# Exploring a nanobody interface, swap by swap

The target is a PH domain-containing protein from Cellulophaga.

Target sequence: MRTFNLTESDTTILLKKDKAEIENWIENLEFINTELEYFTEIETKILKDNSINQLIQTLKRGNTLKLGILYRCESNMSKIRECDSMQCDTYYLNNHEKNRTSYLEHMKLCYQLKTKIYDNLLKFKVT

Starting nanobody, numbered sequentially along the chain: QVQLQESGGGLVQAGGSLRLSCAASGSTLSIFLAGWYRQAPGKEREFVATIVLAHPTGYADSVKGRFTISRDNAKNTVYLQMNSLKPEDTAVYYCAVILRDPRSPKLTDVYWGQGTQVTVSS

Here is the predicted structure of the unmutated complex.
């Protein structure tokens, strides 16, 4: 585990990196919204598997929730730059680490769904 | 509406070759998943080969190494190349396709072709 001693300049650099990460995560989750609509159609028309349907719906809800959180974080970035204490800076940096953990866990679940869908497609036969 | 045109069947001597074609027309939809199936008189329809996008995903054991499924995306057509034909390959061959709008997630229900006769004489 690594702890940083931050100055205002170091804090500015870290917040700038956090902003870039949030922007990238938003772009990826927006793409995942589209991908989940494709997976819904594949499940409905081809796989017809209730367990896959339930997983898709769960990840759709999670994806929407995480996008909402990240959009709010993005819109609040100017308030972070207005922080004038180490306690305020530490609060936002720690919240970003929580968001990173949540984002990465969600991405793992989305990857697992994608693998499951393609594995089932490879063995599908028209009936 | 979507129309499937099957062609390439006919009479052929044992050891010969045929190429079946299944062309989807009448819409802007492209073939997402396709398969070939066959039914001999008095028998159940059986699976022959399947393809998802451009990737063959399966062959019946009885045709492995002799038959090849492929796709021409530009012509929206699926093919079955049948080599080293045997009398037991005699059947009506059907294509089945599921189509997709390349600009949306929508998939169609299955469309079946009308069938094409393949007869392999000894």
């Amino acid at each position: 585990m690594r702890t940083f001693n931050l100055t205002e300049s170091d804090t500015t650099i870290l917040l700038k990196k956090d902003k870039a990460e949030i922007e990238n995560w938003i772009e990826n989750l927006e793409f995942i919204n589209t991908e989940l609509e494709y997976f819904t159609e594949i499940e409905t028309k081809i796989l017809k598997d209730n367990s896959i349907n339930q997983l898709i719906q769960t990840l759709k809800r999670g994806n929407t929730l995480k996008l909402g959180i990240l959009y709010r974080c993005e819109s609040n970035m100017s308030k972070i730059r207005e922080c004038d204490s180490m306690q305020c800076d530490t609060y936002y940096l720690n919240n970003h680490e929580k968001n990173r953990t949540s984002y990465l866990e969600h991405m793992k679940l989305c990857y697992q769904l994608k693998t499951k869908i393609y594995d089932n497609l490879l063995k599908f036969k028209v009936t | 509406q979507v129309q499937l045109q099957e062609s390439g069947g006919g009479l052929v001597q044992a050891g010969g070759s045929l190429r079946l074609s299944c062309a989807a027309s009448g819409s802007t939809l492209s073939i997402f998943l396709a398969g070939w199936y066959r039914q001999a008189p008095g028998k159940e329809r059986e699976f022959v080969a399947t393809i998802v996008l451009a990737h063959p995903t399966g062959y019946a054991d009885s045709v492995k190494g002799r038959f090849t499924i492929s796709r021409d995306n530009a012509k929206n057509t699926v093919y079955l190349q049948m080599n080293s034909l045997k009398p037991e390959d005699t059947a009506v061959y059907y294509c089945a396709v599921i189509l997709r709008d390349p600009r949306s997630p929508k998939l169609t229900d299955v469309y079946w072709g009308q069938g094409t006769q393949v007869t392999v004489s000894s």

All structures and outcomes here are a model's predictions, and none comes from an experiment.

## 1. Leu107Phe

Leu107Phe, in CDR3, is predicted to diminish binding sharply compared with the starting design, our first reference. The original leucine lies against the target's Glu41, Ile42, Lys45 and Ile46, and its backbone hydrogen-bonds to Glu41. The mutant cannot be placed reliably on the target, perhaps because a rigid ring fits this helical surface less well than a branched side chain. Leucine stays.

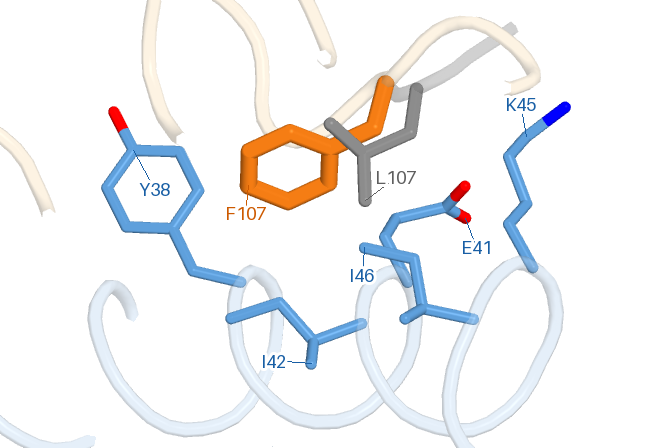
Leu107Phe, with the old side chain in gray, the new one in orange, and target residues Tyr38, Glu41, Ile42, Lys45 and Ile46 in blue. These views use one predicted model apiece and draw its polar contacts as dashes; the text counts only contacts that most of the models share.

## 2. Phe32Leu

With Phe32Leu in CDR1, predicted binding is greatly reduced. Phe32 rests on the target's Ile42 and Ile46, and the mutant has no dependable docked structure. Leucine is also hydrophobic, but in this design it may be too small to cover that patch. The swap is dropped.

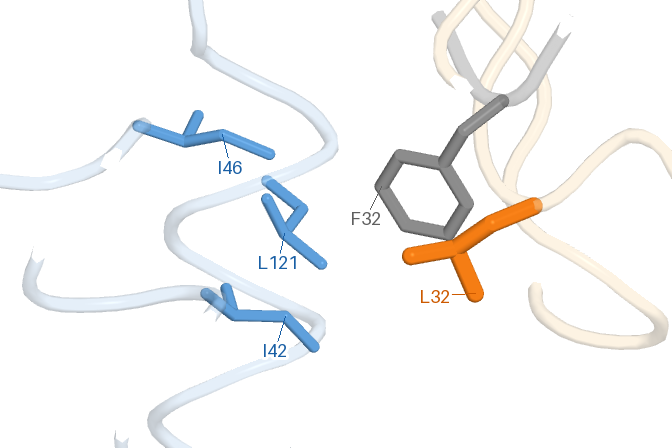
Phe32Leu beside the target's Ile42, Ile46 and Leu121.

## 3. Ala96Leu + Leu107Tyr + Val110Ile

The CDR3 mutant Ala96Leu + Leu107Tyr + Val110Ile shows much reduced predicted binding and is discarded. In the reference, Ala96 and Val110 both meet Val126 in the target's tail, while Leu107 sits on the helix around target Ile42. Every swap adds bulk at an existing contact, so crowding is plausible, but without a trustworthy complex none can be singled out.

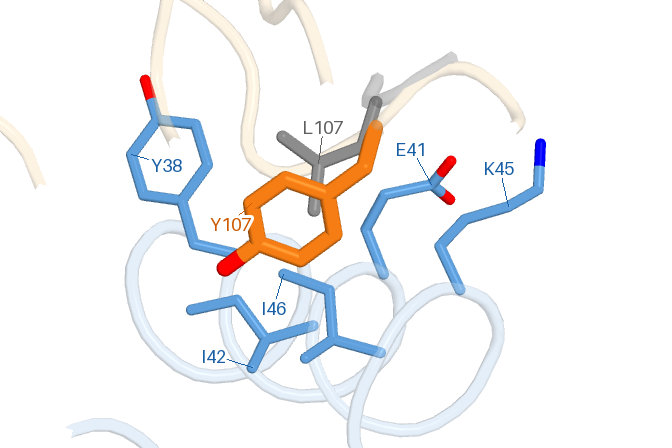
Leu107Tyr laid onto the reference pose, with target Tyr38, Glu41, Ile42, Lys45 and Ile46.

## 4. Leu53Glu + Ala54Asp

Leu53Glu + Ala54Asp leaves predicted binding essentially unchanged. Neither CDR2 position holds a lasting contact before or after, although the neighboring Val52 now reaches the target's Leu121. The new acids probably face water, where charge is easily tolerated. The starting design remains the reference.

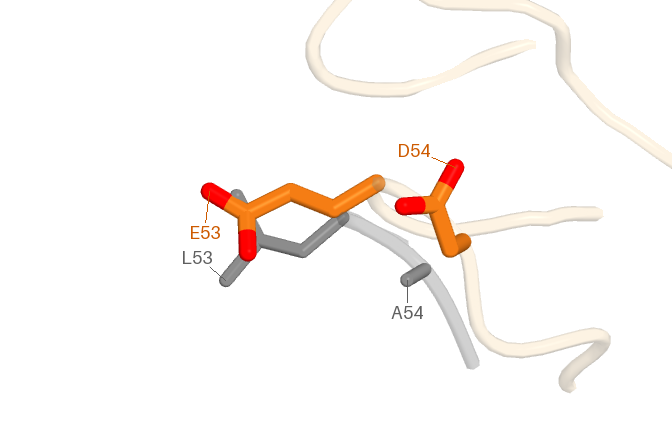
Leu53Glu + Ala54Asp, with no target residue near enough to draw.

## 5. Leu33Ser + Arg100Asn + Pro105Gly

Together, Leu33Ser + Arg100Asn + Pro105Gly are predicted to diminish binding severely. In the reference, CDR1's Leu33 touches target Ile46 and Phe124. In CDR3, Pro105 leans on target Glu37 and Tyr38, while Arg100 only grazes Tyr38. The mutant finds no convincing placement and is set aside. Lost hydrophobic surface and a floppier loop could both contribute.

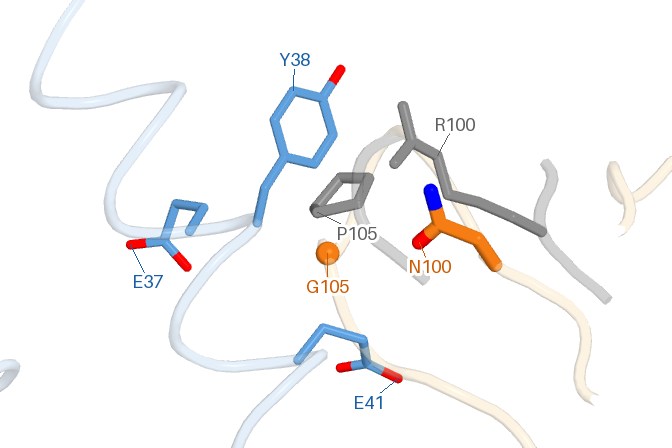
Pro105Gly and Arg100Asn laid onto the reference pose, near target Glu37, Tyr38 and Glu41.

## 6. Phe32Leu + Gly58Arg

Predicted binding is strongly reduced for Phe32Leu + Gly58Arg, so the reference stands. Gly58, in CDR2, has no stable partner on the target, and the mutant's position is too uncertain to show what arginine does. Removing the ring from target Ile42 and Ile46 could explain the result, as in mutant 2. The arginine evidently does not rescue it.

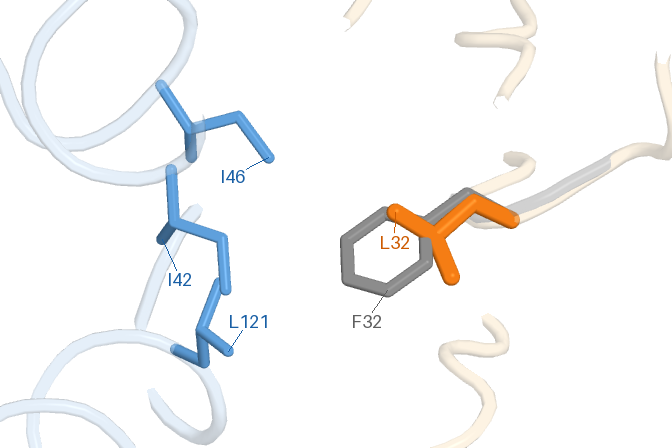
Phe32Leu laid onto the reference pose, with target Ile42, Ile46 and Leu121.

## 7. Phe32Tyr + Ile98Leu + Leu107Phe

Phe32Tyr + Ile98Leu + Leu107Phe is predicted to diminish binding by a wide margin and is not kept. All the original residues, including CDR3's Ile98, converge on the target's Ile46. The swaps look conservative, yet no credible complex emerges. Leu107Phe is already damaging alone, so we learn little about the other two.

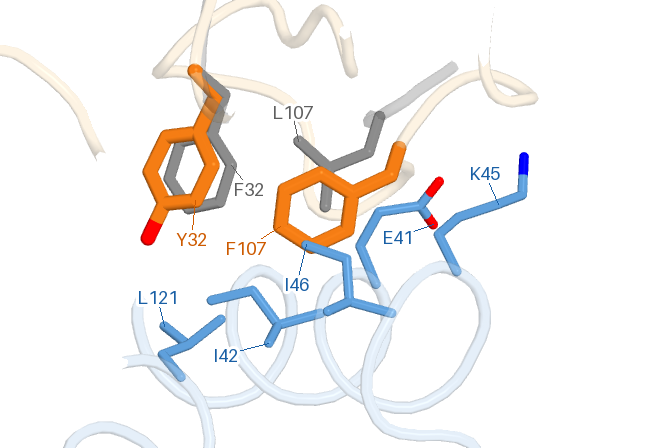
Leu107Phe and Phe32Tyr laid onto the reference pose, with target Glu41, Ile42, Lys45, Ile46 and Leu121.

## 8. Phe32Leu + Leu53Pro + Asp101Ser

For Phe32Leu + Leu53Pro + Asp101Ser, predicted binding is heavily reduced. Neither Leu53 in CDR2 nor Asp101 in CDR3 consistently touches the target in the reference, and the mutant's docking is unresolved. Losing the Phe32 ring is again the simplest explanation, though proline might also distort CDR2. None of the swaps carries forward.

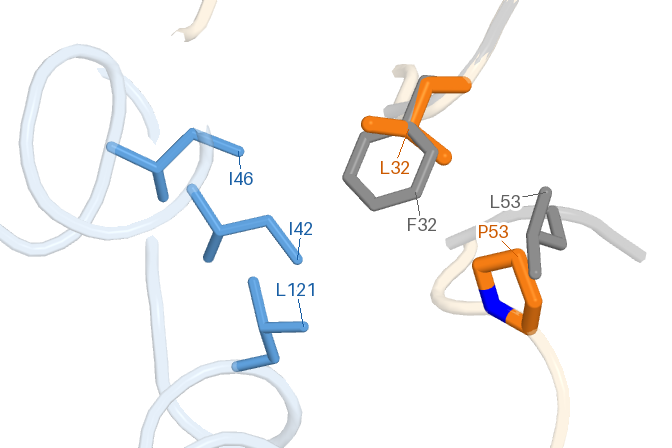
Phe32Leu and Leu53Pro laid onto the reference pose, with target Ile42, Ile46 and Leu121.

## 9. Pro56Arg + Arg100Lys

Pro56Arg + Arg100Lys is predicted to boost binding and becomes the reference. In CDR2, Pro56 makes no regular contact, whereas Arg56 lies against the target's Tyr118. In CDR3, Lys100 settles onto target Tyr38, which arginine only brushed. Long, positively charged side chains often pair well with aromatic rings, and either swap could be responsible.

Nearby contacts shift too. The binder's Phe32 and Val52 pick up target Leu121, and Leu53 reaches Tyr118, while Thr57 lets go of target Leu122.

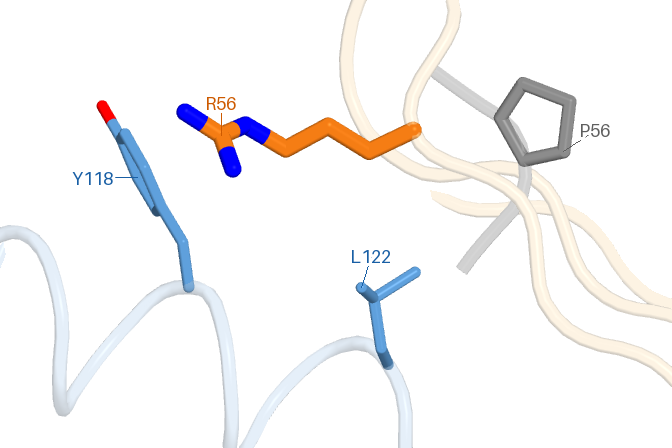
Pro56Arg with target Tyr118 and Leu122, the old binder laid onto the new pose.

## 10. Phe32Leu + Leu53Glu + Pro102Arg

With Phe32Leu + Leu53Glu + Pro102Arg, predicted binding is improved, and all three swaps enter the reference. Leu32 keeps target Ile42 and Leu121 but gives up Ile46. Glu53 stays against target Tyr118 and adds a hydrogen bond to it, something a leucine side chain cannot offer. In CDR3, Arg102 only skims target Tyr38, as proline did.

Elsewhere, the binder's Val52 gains Tyr118, and Asp101 and Ser104 form backbone hydrogen bonds with Tyr38. In exchange, Leu107 loses its Glu41 hydrogen bond and Ile46 contact, and binder Asp109 loses a salt bridge to target Lys45.

Phe32Leu is costly in the starting design, so context matters. A firmer CDR2 hold around Tyr118 may make the ring dispensable, though this mutant does not show that leucine itself helps.

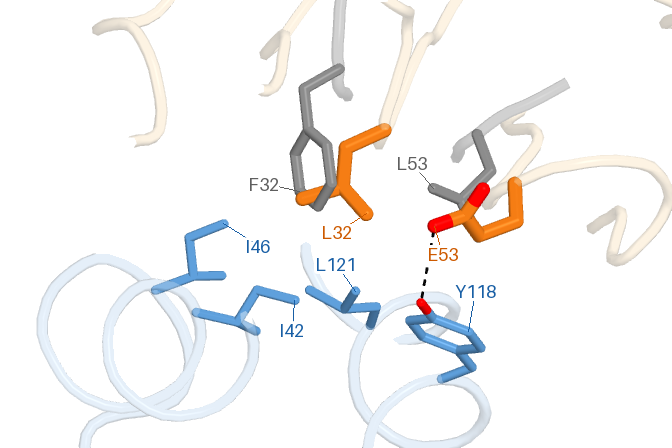
Phe32Leu and Leu53Glu with target Ile42, Ile46, Tyr118 and Leu121.

## 11. Leu32Phe + Gly58Leu + Lys106Gly

Leu32Phe + Gly58Leu + Lys106Gly greatly reduces predicted binding, and the reference holds. Leu32 spans target Ile42 and Leu121, Gly58 lightly touches target Leu122, and CDR3's Lys106 just reaches Tyr38 and Glu41. The mutant has no reliable bound arrangement. Since earlier references accommodate Phe32, bulk at 58 or flexibility at 106 may be at fault, but the effects cannot be separated.

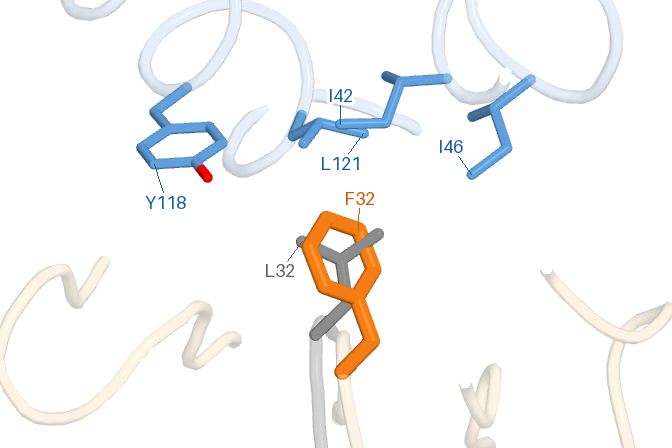
Leu32Phe among target Ile42, Ile46, Tyr118 and Leu121.

## 12. Leu33Phe + Glu53Tyr + Ile98Val

The mutant Leu33Phe + Glu53Tyr + Ile98Val is predicted to diminish binding steeply and is dropped. In the reference, Leu33 meets target Phe124, Glu53 hydrogen-bonds to Tyr118, and Ile98 touches Ile46. The swaps enlarge the first, replace the acid of the second with a ring, and shorten the third. Any could disturb the fit, and the modelled complex is too uncertain to say which.

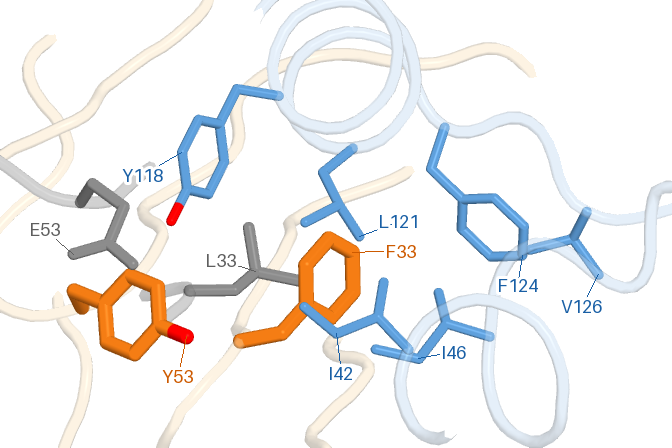
Leu33Phe and Glu53Tyr with target Ile42, Ile46, Tyr118, Leu121, Phe124 and Val126.

## 13. Val52Tyr + Gly58Ser

Predicted binding is sharply reduced by the CDR2 pair Val52Tyr + Gly58Ser, so neither is kept. Val52 nestles among the target's Tyr118, Leu121 and Leu122, with Gly58 at the edge of Leu122. The mutant fails to dock convincingly. Tyrosine may be too large for valine's niche, although losing glycine at 58 could also matter.

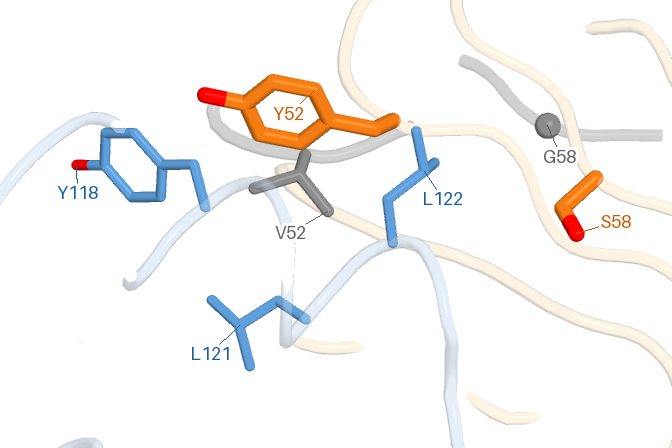
Val52Tyr + Gly58Ser beside target Tyr118, Leu121 and Leu122.

## 14. Leu32Trp

On its own, Leu32Trp is predicted to diminish binding greatly. Tryptophan retains leucine's contact with target Ile42 but loses Leu121. The hold on the target's tail suffers too: Leu33 leaves Phe124, framework Phe47 leaves Lys125, and framework Tyr37 loses its hydrogen bond to the Val126 backbone. The binder's Arg56 also ends up near the like-charged target Lys114. The large ring seems to push the nanobody out of position, and Leu32 stays.

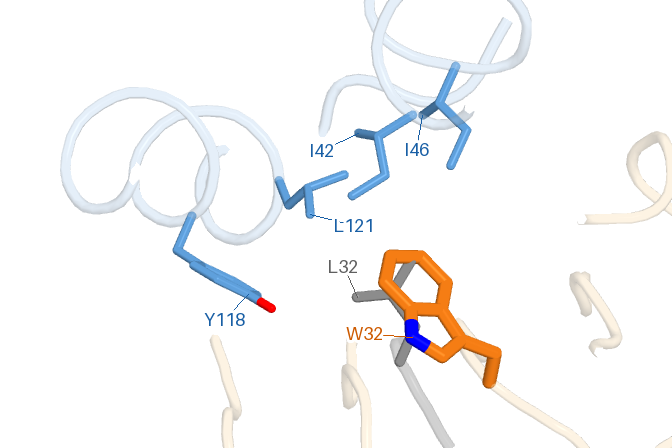
Leu32Trp with target Ile42, Ile46, Tyr118 and Leu121.

## 15. Ala54Asp

Ala54Asp, in CDR2, improves predicted binding and is kept. Alanine has no persistent contact, whereas aspartate rests against target Tyr118, and the binder's Leu33 gains target Leu121. The same swap is part of the neutral mutant 4, where this position does not engage the target. The intervening changes probably bring the loop close enough for the longer side chain to be useful.

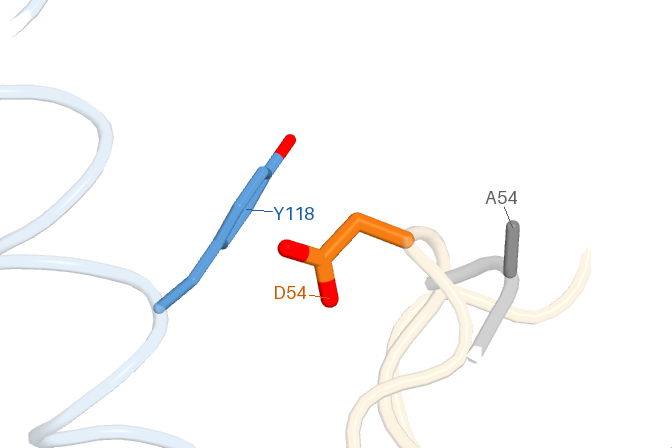
Ala54Asp next to the target's Tyr118.

## What this target wants from a binder

The best design is mutant 15, carrying Phe32Leu + Leu53Glu + Ala54Asp + Pro56Arg + Arg100Lys + Pro102Arg. Its predicted binding is greatly improved over the start, and its interface is modelled with confidence.

Final sequence: QVQLQESGGGLVQAGGSLRLSCAASGSTLSILLAGWYRQAPGKEREFVATIVEDHRTGYADSVKGRFTISRDNAKNTVYLQMNSLKPEDTAVYYCAVILKDRRSPKLTDVYWGQGTQVTVSS

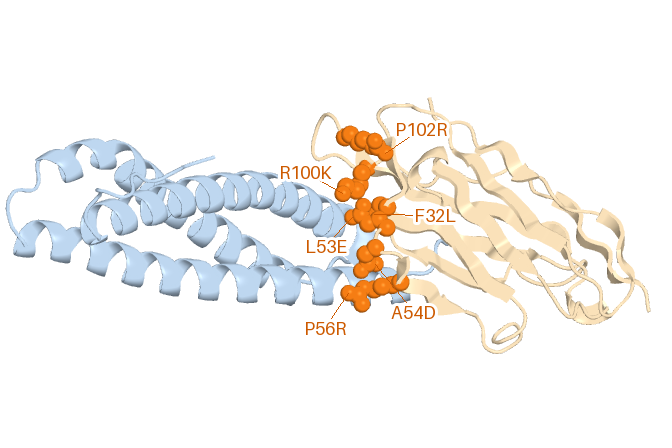
The final complex, with the target pale blue, the binder pale orange, and side chains that differ from the start as orange spheres.

The predictions favor a core of medium-sized aliphatic side chains. The binder's Leu32, Ile98 and Leu107 cover the target's Ile42 and Ile46 patch, while Leu32, Leu33 and Val52 gather around target Leu121. The target's tail is held by framework aromatics and CDR3: Tyr37, Val110 and Trp112 surround its Val126, Tyr37 hydrogen-bonds to that residue's backbone, and Phe47 supports its Lys125.

Around this core, the predictions favor polar and charged residues at the target's tyrosines. Glu53, Asp54 and Arg56 cluster on target Tyr118, and Arg56 also forms a salt bridge with target Asp119. Target Tyr38 takes contacts from Lys100 and Pro105, plus backbone hydrogen bonds from Asp101 and Ser104.

The clearest things to avoid are phenylalanine at binder position 107 and tryptophan at 32, each predicted to be harmful alone. Extra bulk at 33, 52, 58, 96 or 110, and glycine at 105 or 106, are suspect, but appear only alongside other swaps. Position 32 depends on its surroundings: the predictions favor phenylalanine over leucine in the starting design, and accept leucine only in designs where CDR2 also engages the target's Tyr118.